Reading an antibody interface with the nuclear hormone receptor NHR-6

The surface this antibody covers is made almost entirely of loops, where a proline and a phenylalanine lie among acidic and basic side chains. It belongs to a protein from rhabditid nematodes, identified as the nuclear hormone receptor NHR-6 by orthology to C. elegans, and the sequence may represent just one domain.

Target sequence: MFNDRITSGPSGLQSTTASSDPFGEDKLCAVCSDRAVCQHYGARTCEGCKGFFKRTVQKKAQYVCTGNKNCTIDKRFRSRCQYCRFQKCIAVGMVKEGKL

Starting antibody Fv: VH: QVQLLESGGGLVQPGRSLRLSCAASGFILNDYSMHWVRQPPGKGLEWVSGSAKGGKNSVYADSVKGRFTISRDSAKNSLHLQMNSLRVEDTALYYCAKRSEYIDRSGAVVYALDIWGQGTMVTVSS VL: AIRMTQSPSSLSASVGDRVTITCRASQSVYDSLNWYQQKPGKAPNLLIYAADNLESGVPSRFSGSGSGTDFTLTISSLQPEDFATYYCQQDLDVPWTFGGGTKVEIK

Folding the sequences together gives this model.
Amino acid sequence: MFNDRITSGPSGLQSTTASSDPFGEDKLCAVCSDRAVCQHYGARTCEGCKGFFKRTVQKKAQYVCTGNKNCTIDKRFRSRCQYCRFQKCIAVGMVKEGKL
Amino acid sequence: QVQLLESGGGLVQPGRSLRLSCAASGFILNDYSMHWVRQPPGKGLEWVSGSAKGGKNSVYADSVKGRFTISRDSAKNSLHLQMNSLRVEDTALYYCAKRSEYIDRSGAVVYALDIWGQGTMVTVSS
Amino acid sequence: AIRMTQSPSSLSASVGDRVTITCRASQSVYDSLNWYQQKPGKAPNLLIYAADNLESGVPSRFSGSGSGTDFTLTISSLQPEDFATYYCQQDLDVPWTFGGGTKVEIK
């Protein structure tokens, strides 16, 4: 599956401020390099990594890596290893604001 | 060494045309978006136009749309601005600027205009 | 277009002073805000990108803060070489827009 086919259809509703960079220089998520407009939990992240981090912390989820704990995390492969995706969320400085 | 050098400015009458050039050295111009920013004497900065990576898209400020054309010459590694139907309010120092990739403190990719030329002066006067 | 309003438009200060310049966007630009320094007869130099990230070679007395619509550039102890005009610029949405500039002069 080619990355162009995966990224060619925007998910969710169009927003007046969610435009792509017309110069081919999209700002990119610190975790997976998907397009990222703003910061979430202290790091510039896409909506996917925002949601993933939120769910992981709320559910206190624990993941197991079936590889060597160095899996590639990008837009195409971020779902293949939740362990490495979450470790990268922590490494880039994501924290849940507010008390638990 | 990364440099940008603008040329082609001058004194022209209203309604005439000028073609600005920006020679890039130390980097491959087509790998980056490239921009023209102007500054009228004694005034602030105004973005004029940008060319996407590889020249795949061109964007213009409303004040110049339909009159100015941004282009690239890949063989010469240069950026150009064709300015037609010039007006007195187009009088400004014209800068060529390169948008570069940066990593912010969280490791995310962002961009900024880091390399600027010295500018070429365009004066439109009768 | 997103309007950028800088304040003050000019200020006079002495060497050693703490200087604060503000920039307000007409709508949220998140952290897509850059700061430039321009000395007379020279091209702008990038100081800060993405609101609060210092460009290489920029002295640590410079800092940026803010997000959304309100941004601040601070010079903690003004030096003789800092007398210049400062511009904010949003790069969230085209047309990209600059603030009107803040001229910092010697008192």
């Amino acid at each position: 599956m080619f990355n162009d086919r995966i990224t060619s259809g925007p998910s969710g509703l169009q927003s007046t401020t969610a435009s792509s960079d017309p110069f081919g220089e999209d700002k990119l998520c610190a975790v997976c390099s998907d397009r990222a407009v703003c910061q979430h939990y202290g790091a510039r992240t896409c909506e996917g990594c925002k949601g993933f981090f939120k769910r992981t912390v709320q559910k206190k989820a624990q993941y197991v890596c079936t590889g060597n704990k160095n899996c590639t995390i990008d837009k195409r492969f971020r779902s293949r290893c939740q362990y490495c995706r979450f470790q990268k969320c922590i490494a880039v400085g994501m924290v849940k604001e507010g008390k638990l | 060494q990364v440099q940008l050098l603008e040329s082609g400015g001058g004194l022209v009458q209203p309604g005439r045309s000028l073609r600005l050039s920006c020679a890039a050295s130390g980097f491959i111009l087509n790998d980056y978006s490239m921009h023209w920013v102007r500054q009228p004497p004694g005034k602030g900065l105004e973005w004029v136009s940008g060319s996407a990576k590889g020249g795949k898209n061109s964007v213009y400020a409303d004040s110049v749309k339909g009159r100015f054309t941004i282009s690239r010459d890949s063989a010469k590694n240069s950026l150009h601005l064709q300015m037609n139907s010039l007006r007195v309010e187009d009088t400004a120092l014209y800068y060529c600027a390169k948008r570069s990739e940066y990593i912010d403190r969280s490791g995310a990719v962002v961009y900024a205009l880091d390399i600027w030329g010295q500018g070429t002066m365009v004066t439109v006067s009768s | 277009a997103i309007r950028m309003t800088q304040s003050p438009s000019s200020l006079s200060a002495s060497v050693g002073d703490r200087v604060t310049i503000t920039c307000r966007a007409s709508q949220s630009v998140y952290d897509s805000l850059n700061w430039y320094q321009q000395k007379p007869g020279k091209a702008p130099n990038l100081l800060i990108y993405a609101a609060d990230n210092l460009e290489s070679g920029v002295p640590s007395r410079f800092s940026g803060s803010g997000s959304g619509t309100d941004f601040t550039l601070t010079i903690s102890s003004l030096q003789p070489e800092d007398f210049a005009t400062y511009y904010c610029q949003q790069d969230l949405d085209v047309p990209w827009t600059f603030g009107g500039g803040t001229k910092v002069e010697i008192k």

Residues are numbered sequentially along each chain, not by an antibody convention. All structures and effects on binding here are computed rather than measured, and may be mistaken. Each variant is compared with the reference, the best design up to that point, which is initially the starting antibody.

Would you keep the heavy-chain R99G variant or drop it? Drop it; predicted binding suffers badly. In the reference, this CDR-H3 arginine forms salt bridges with target Asp21 and Glu25 and rests against the latter, though it also lies near the like charge of target Lys27. With glycine, the antibody cannot be placed reliably on the target. Pairing with the two acids probably outweighs any repulsion from the lysine.

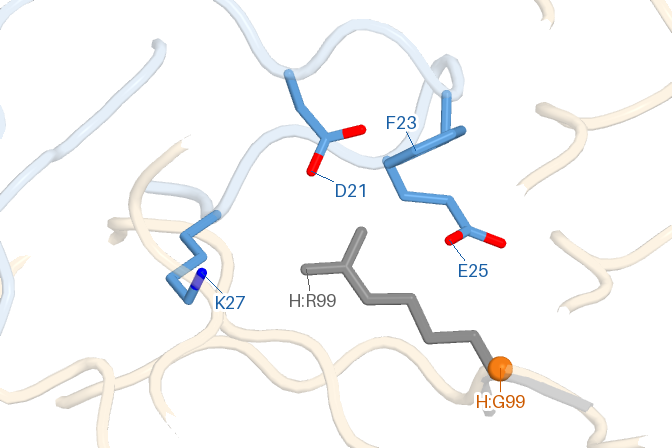
Heavy-chain R99G is overlaid on the reference pose, with the old residue in gray, the new in orange, and target Asp21, Phe23, Glu25 and Lys27 in blue. In every panel, a dashed line is a polar contact in that particular model; some don't hold up in repeat predictions, and the text doesn't count them.

Do heavy-chain S33G and S106T give better affinity than the reference has? No, predicted affinity is far poorer. Ser33 in CDR-H1 touches target Phe23 and hydrogen-bonds to Glu25 through both backbone and side chain. Ser106 in CDR-H3 lies against target Ala43 and bonds to the backbone of Arg44. The variant yields no dependable complex. Glycine removes a hydroxyl and threonine adds bulk, so either could be responsible.

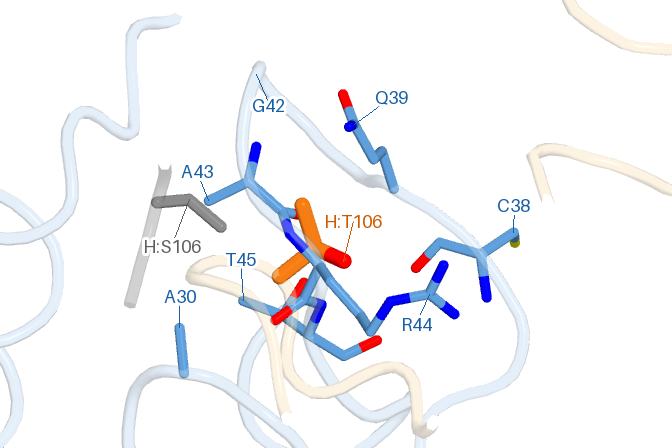
Heavy-chain S106T is overlaid on the reference pose near target Ala30, Ala43 and Arg44.

Is binding lost with heavy-chain A112V? No, a gain is predicted, and this variant becomes the reference. Neither alanine nor valine at this CDR-H3 position makes lasting contact with the target. Neighboring heavy-chain Tyr111 even loses its contact with target Lys27 and its hydrogen bond to the Asp26 backbone. The contacts do not explain the improvement.

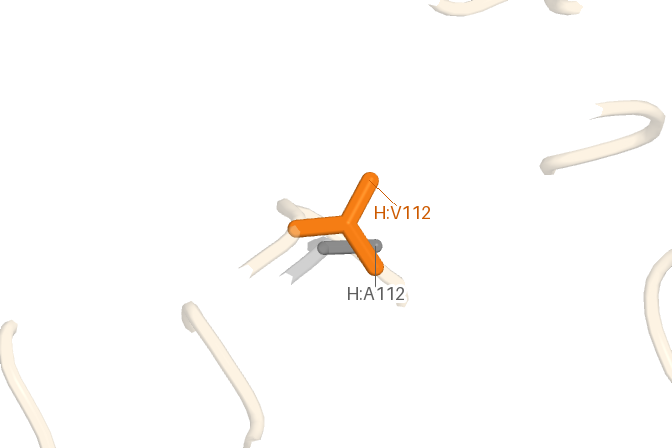
Heavy-chain A112V is shown with no target residue near enough to draw.

Would you keep or drop heavy-chain Y111N? Drop it; modelled binding falls steeply. The CDR-H3 tyrosine lies against target Glu25 and Asp26, whereas asparagine leaves the binding arrangement uncertain. A small amide probably cannot cover this stretch of loop as a broad ring does.

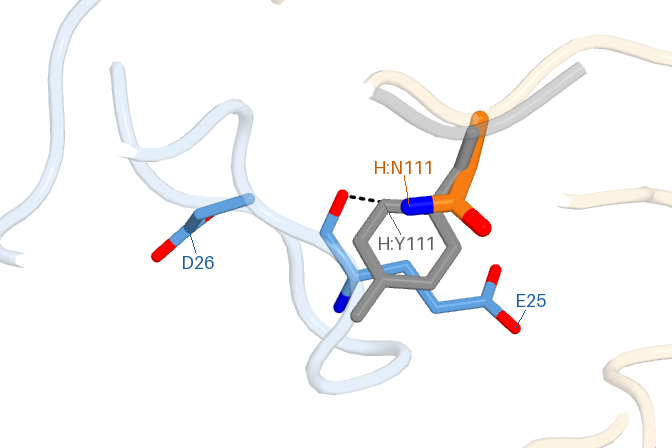
Heavy-chain Y111N appears beside target Glu25 and Asp26.

Does pairing heavy-chain Y111W with light-chain A50D improve affinity? Yes, computed affinity is better, and both replacements enter the reference. Tryptophan keeps the tyrosine's contact with target Glu25 and trades packing against Asp26 for a hydrogen bond to its backbone. In CDR-L2, where alanine only grazes target Arg44, aspartate forms salt bridges with both Arg44 and Lys27 and presses against the lysine.

Light-chain Asp31 meanwhile gives up its salt bridge to target Arg44, meeting Cys38 and the Gln39 backbone instead, and heavy-chain Val59 loses touch with target Pro22. An acid between two bases makes chemical sense, but this variant alone cannot divide the credit.

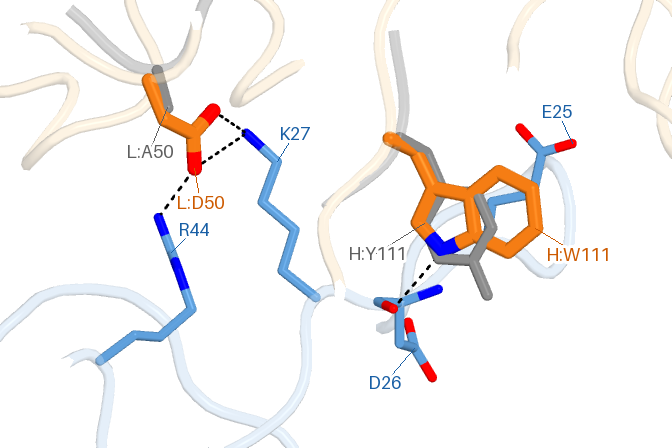
Heavy-chain Y111W and light-chain A50D are shown with target Glu25, Asp26, Lys27 and Arg44.

Is binding lost with heavy-chain V59P? No, it is predicted to be preserved. Valine and proline both rest against target Phe23 from CDR-H2, suggesting that either compact nonpolar side chain serves. With nothing gained, the reference retains valine.

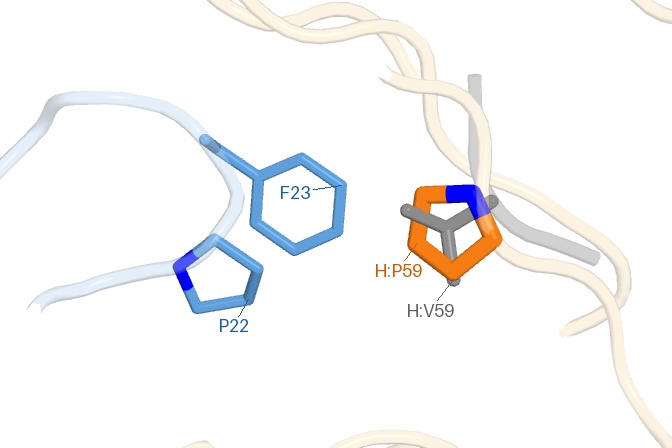
Heavy-chain V59P appears beside target Pro22 and Phe23.

Would you keep a variant carrying light-chain D31N and D50R? Drop it; binding is expected to suffer greatly. Asp31 in CDR-L1 touches target Cys38 and bonds to the Gln39 backbone, while Asp50 in CDR-L2 pairs with target Lys27 and Arg44. No trustworthy pose emerges once both are replaced. An arginine facing two positive charges is a likely cause, although neutralizing position 31 may contribute.

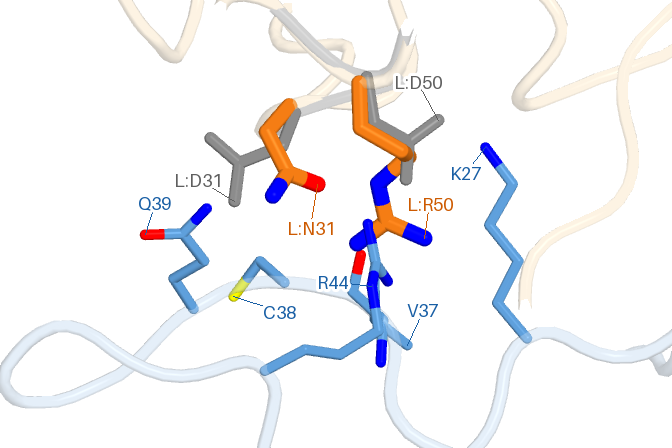
Light-chain D31N and D50R are overlaid on the reference pose near target Lys27, Cys38, Gln39 and Arg44.

Does light-chain S32N give better affinity than the reference has? Yes, predicted affinity is better, and the replacement is carried forward. The CDR-L1 serine hydrogen-bonds to target Lys27 alone, while asparagine also reaches Arg44 and the backbone of Val37. Light-chain Asp31 gains packing against target Gln39. The longer amide's extra bonds seem to outweigh two losses: the salt bridge from heavy-chain Asp104 to target Arg44, and the packing of light-chain Asp50 against target Lys27.

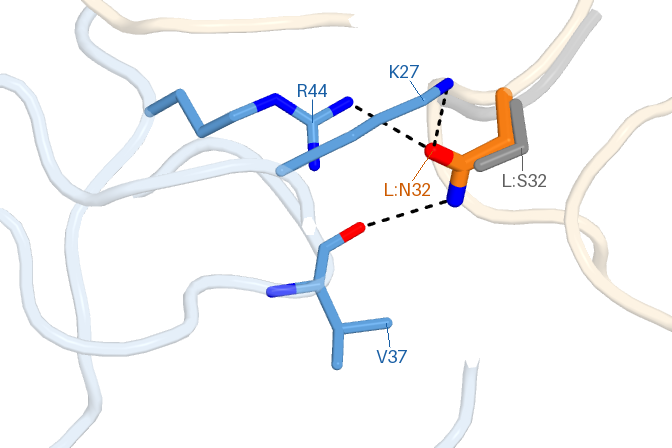
Light-chain S32N is shown with target Lys27, Val37 and Arg44.

Is binding lost with light-chain D52S? No, modelled binding holds about level. This CDR-L2 aspartate only brushes target Gln39, and serine has no persistent partner, so the position appears peripheral. The reference is unchanged.

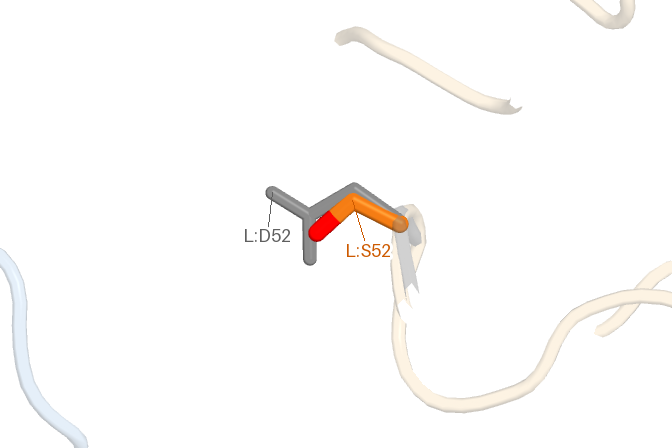
Light-chain D52S is shown in the variant's pose, with no target residue in drawing range.

Would you keep or drop heavy-chain W111Y? Either way; predicted binding hardly shifts, and tryptophan stays in the reference. Tyrosine lies against target Glu25 and Asp26 without the tryptophan's hydrogen bond to the Asp26 backbone. Either ring seems adequate, which points to light-chain A50D as the likelier source of the earlier joint gain.

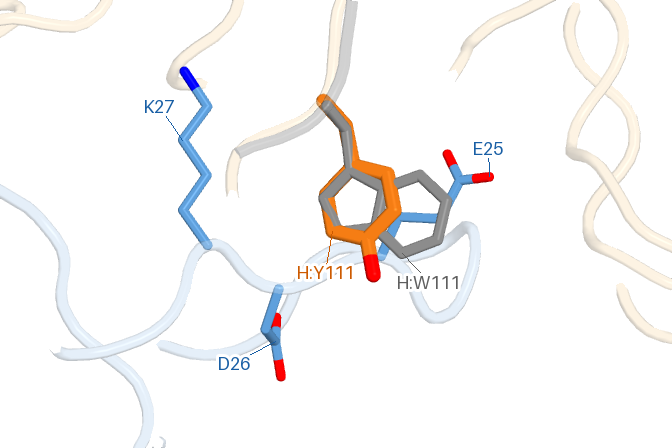
Heavy-chain W111Y appears beside target Glu25, Asp26 and Lys27.

Does heavy-chain W111R raise affinity? No, computed affinity is much poorer. Arginine might look like a natural partner for target Glu25 and Asp26, yet it gives no reliable complex. Tryptophan engages these residues through packing and a bond to the backbone. Taken with the asparagine and tyrosine results, this suggests that an aromatic surface matters more here than opposite charge.

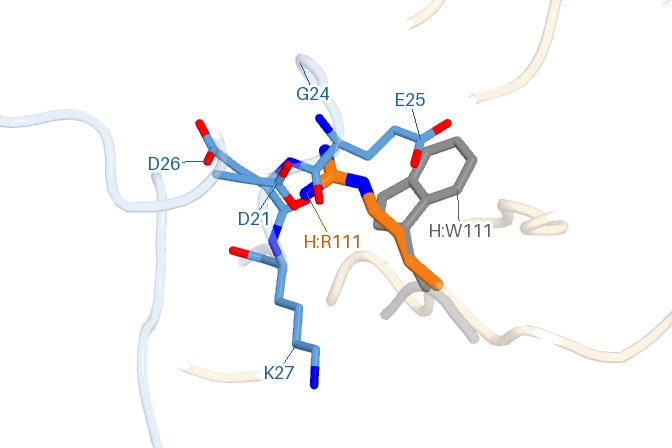
Heavy-chain W111R is overlaid on the reference pose near target Glu25, Asp26 and Lys27.

Is binding lost with heavy-chain S106A? No, it is preserved in the prediction, and the reference keeps serine. Both residues sit against target Ala43 and Val92, so the hydroxyl appears dispensable. A new hydrogen bond from light-chain Asp52 to target Gln39 brings no evident benefit.

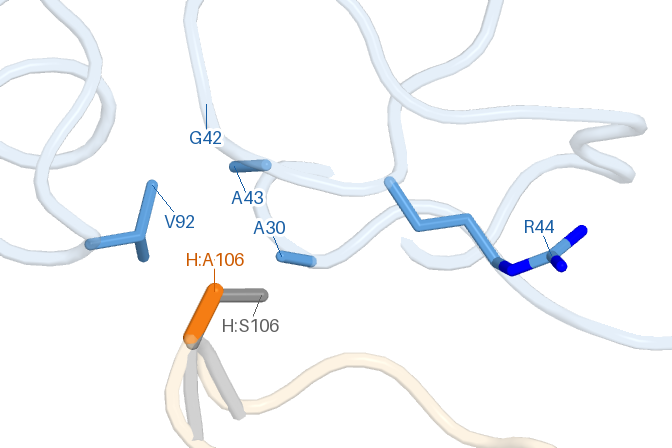
Heavy-chain S106A is shown with target Ala43, Arg44 and Val92.

Would you keep or drop heavy-chain V109P? Drop it; predicted binding is far weaker. This CDR-H3 valine packs against target Leu28, and their backbones share a hydrogen bond. Proline loses both interactions and merely skims target Lys27. Nearby, heavy-chain Ala108 and Val110 part from target Ala30 and Arg44 respectively, and heavy-chain Trp111 swaps its bond to target Asp26 for packing. Proline lacks a backbone NH and restricts the loop's shape, which probably disrupts the whole segment. Regained salt bridges to target Arg44 do not compensate.

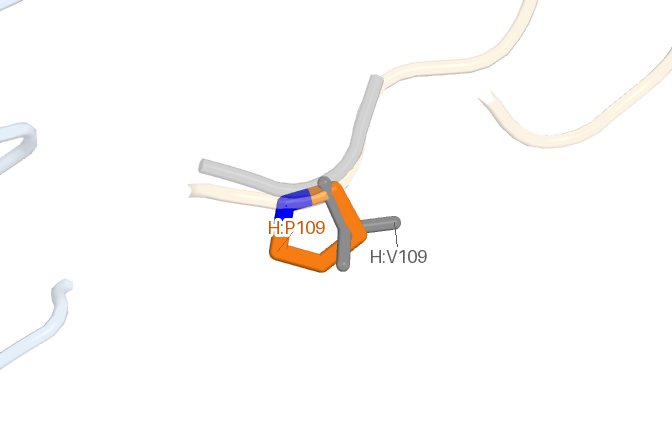
Heavy-chain V109P is shown in the variant's pose, with no target residue drawn.

Does light-chain D50A give better affinity than the reference has? No, expected affinity is poorer. Alanine gives up the salt bridges to target Lys27 and Arg44, leaving only a faint contact with the arginine. Heavy-chain Asp104 and light-chain Asp31 pair with that arginine instead, and Asp31 lets go of target Gln39. This reversal isolates the value of light-chain Asp50 and suggests that an acid reaching both bases is hard to replace.

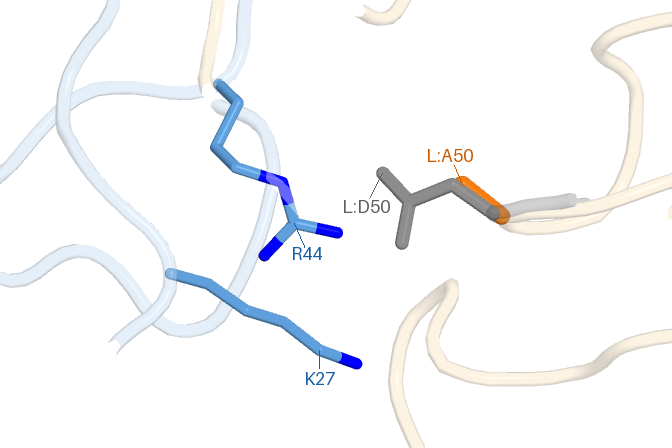
Light-chain D50A appears beside target Lys27 and Arg44.

Is binding lost with heavy-chain G50A? Yes, modelled binding declines, so glycine stays. This CDR-H2 glycine scarcely meets target Phe23, while alanine packs against it. Heavy-chain Ser106 gains a bond to the target Val92 backbone, but heavy-chain Lys53 loses contact with target Glu25. The added methyl may crowd the phenylalanine, so a new contact need not be a helpful one.

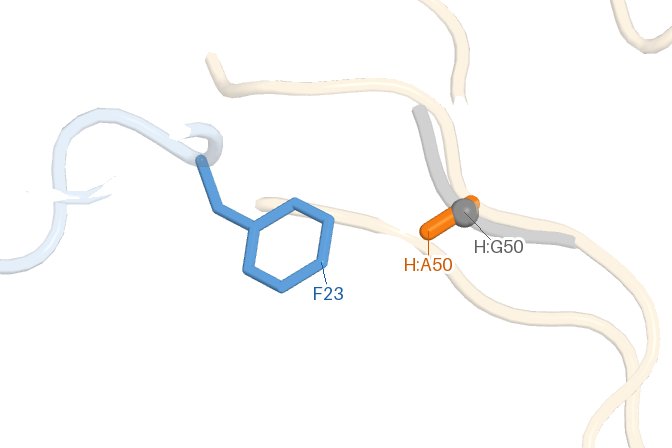
Heavy-chain G50A is shown in the variant's pose beside target Phe23.

Would you keep or drop light-chain L92E? Drop it; binding is predicted to suffer. The CDR-L3 leucine makes glancing contact with target Val37, and glutamate finds no stable partner. Heavy-chain Ser106 again gains a bond to the target Val92 backbone. These small changes leave the decline largely unexplained.

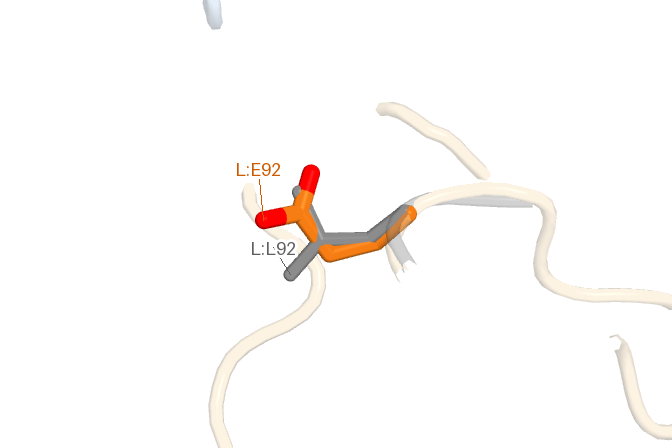
Light-chain L92E is shown in the variant's pose, with no target residue drawn.

Does heavy-chain R99V improve affinity? No, predicted affinity is far poorer. Valine cannot reproduce the arginine's salt bridges to target Asp21 and Glu25, and no convincing pose is found. Since glycine fares similarly, the position probably needs reach and positive charge, which a little nonpolar bulk cannot supply.

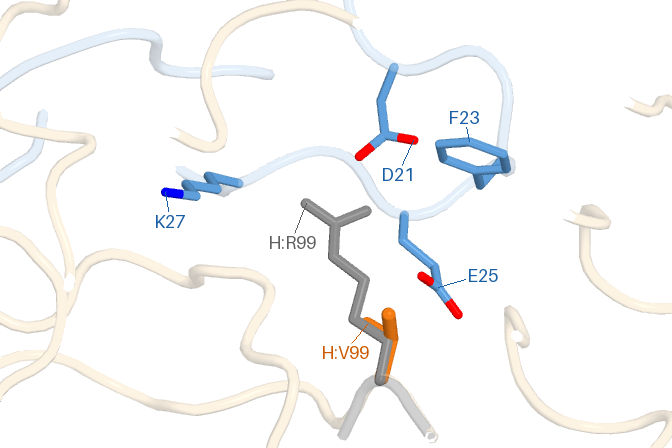
Heavy-chain R99V is overlaid on the reference pose near target Asp21, Phe23, Glu25 and Lys27.

Is binding lost with heavy-chain G50R and N57V together? Yes, computed binding declines sharply, and the complex becomes uncertain. In the reference CDR-H2, Gly50 just reaches target Phe23 and Asn57 hydrogen-bonds to the target Pro22 backbone. Arginine may overfill a space where even alanine is unfavorable, and valine's side chain cannot hydrogen-bond, but the two effects cannot be separated.

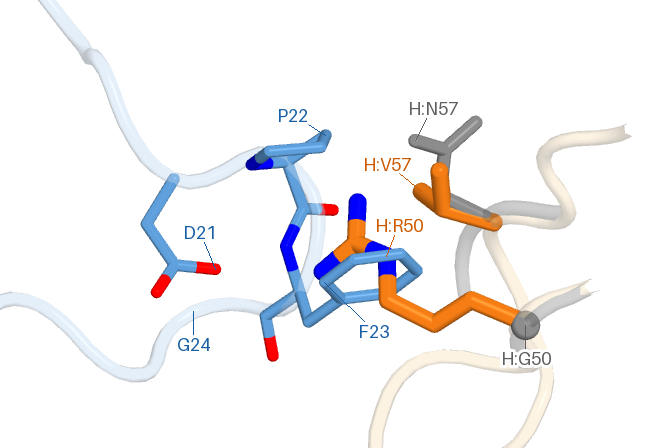
Heavy-chain G50R and N57V are overlaid on the reference pose near target Asp21, Pro22, Phe23 and Gly24.

The best design overall carries heavy-chain Y111W and A112V with light-chain S32N and A50D. It is predicted to bind far better than the starting antibody, and its interface is modelled with confidence.

Final design: VH: QVQLLESGGGLVQPGRSLRLSCAASGFILNDYSMHWVRQPPGKGLEWVSGSAKGGKNSVYADSVKGRFTISRDSAKNSLHLQMNSLRVEDTALYYCAKRSEYIDRSGAVVWVLDIWGQGTMVTVSS VL: AIRMTQSPSSLSASVGDRVTITCRASQSVYDNLNWYQQKPGKAPNLLIYDADNLESGVPSRFSGSGSGTDFTLTISSLQPEDFATYYCQQDLDVPWTFGGGTKVEIK

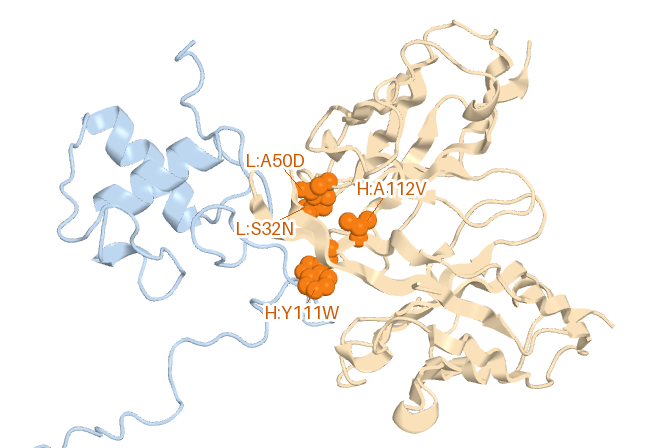
The whole final complex shows the target in pale blue, the antibody in pale orange, and the side chains that differ from the start as orange spheres.

The predictions favor a binder that answers both charged patches on this target. Heavy-chain Arg99 pairs with target Asp21 and Glu25. Target Lys27 and Arg44 are best met by an acid at light-chain position 50 and an amide at light-chain position 32, with light-chain Asp91 also engaging the lysine. CDR-H3 does best with an aromatic ring at 111 and a residue at 109 whose backbone can bond to target Leu28. Valine is preferred to alanine at heavy-chain position 112, for reasons that remain unclear.

Target Phe23 sits among heavy-chain Ser33, His35, Ala52 and Val59 and light-chain Val94 and Trp96, and the predictions favor leaving it room with glycine at heavy-chain position 50. They tolerate heavy-chain V59P and S106A and light-chain D52S. In the heavy chain, they argue against short neutral residues at 99, proline at 109, and asparagine or arginine at 111. In the light chain, they argue against glutamate at 92 and against giving up the acid at 50.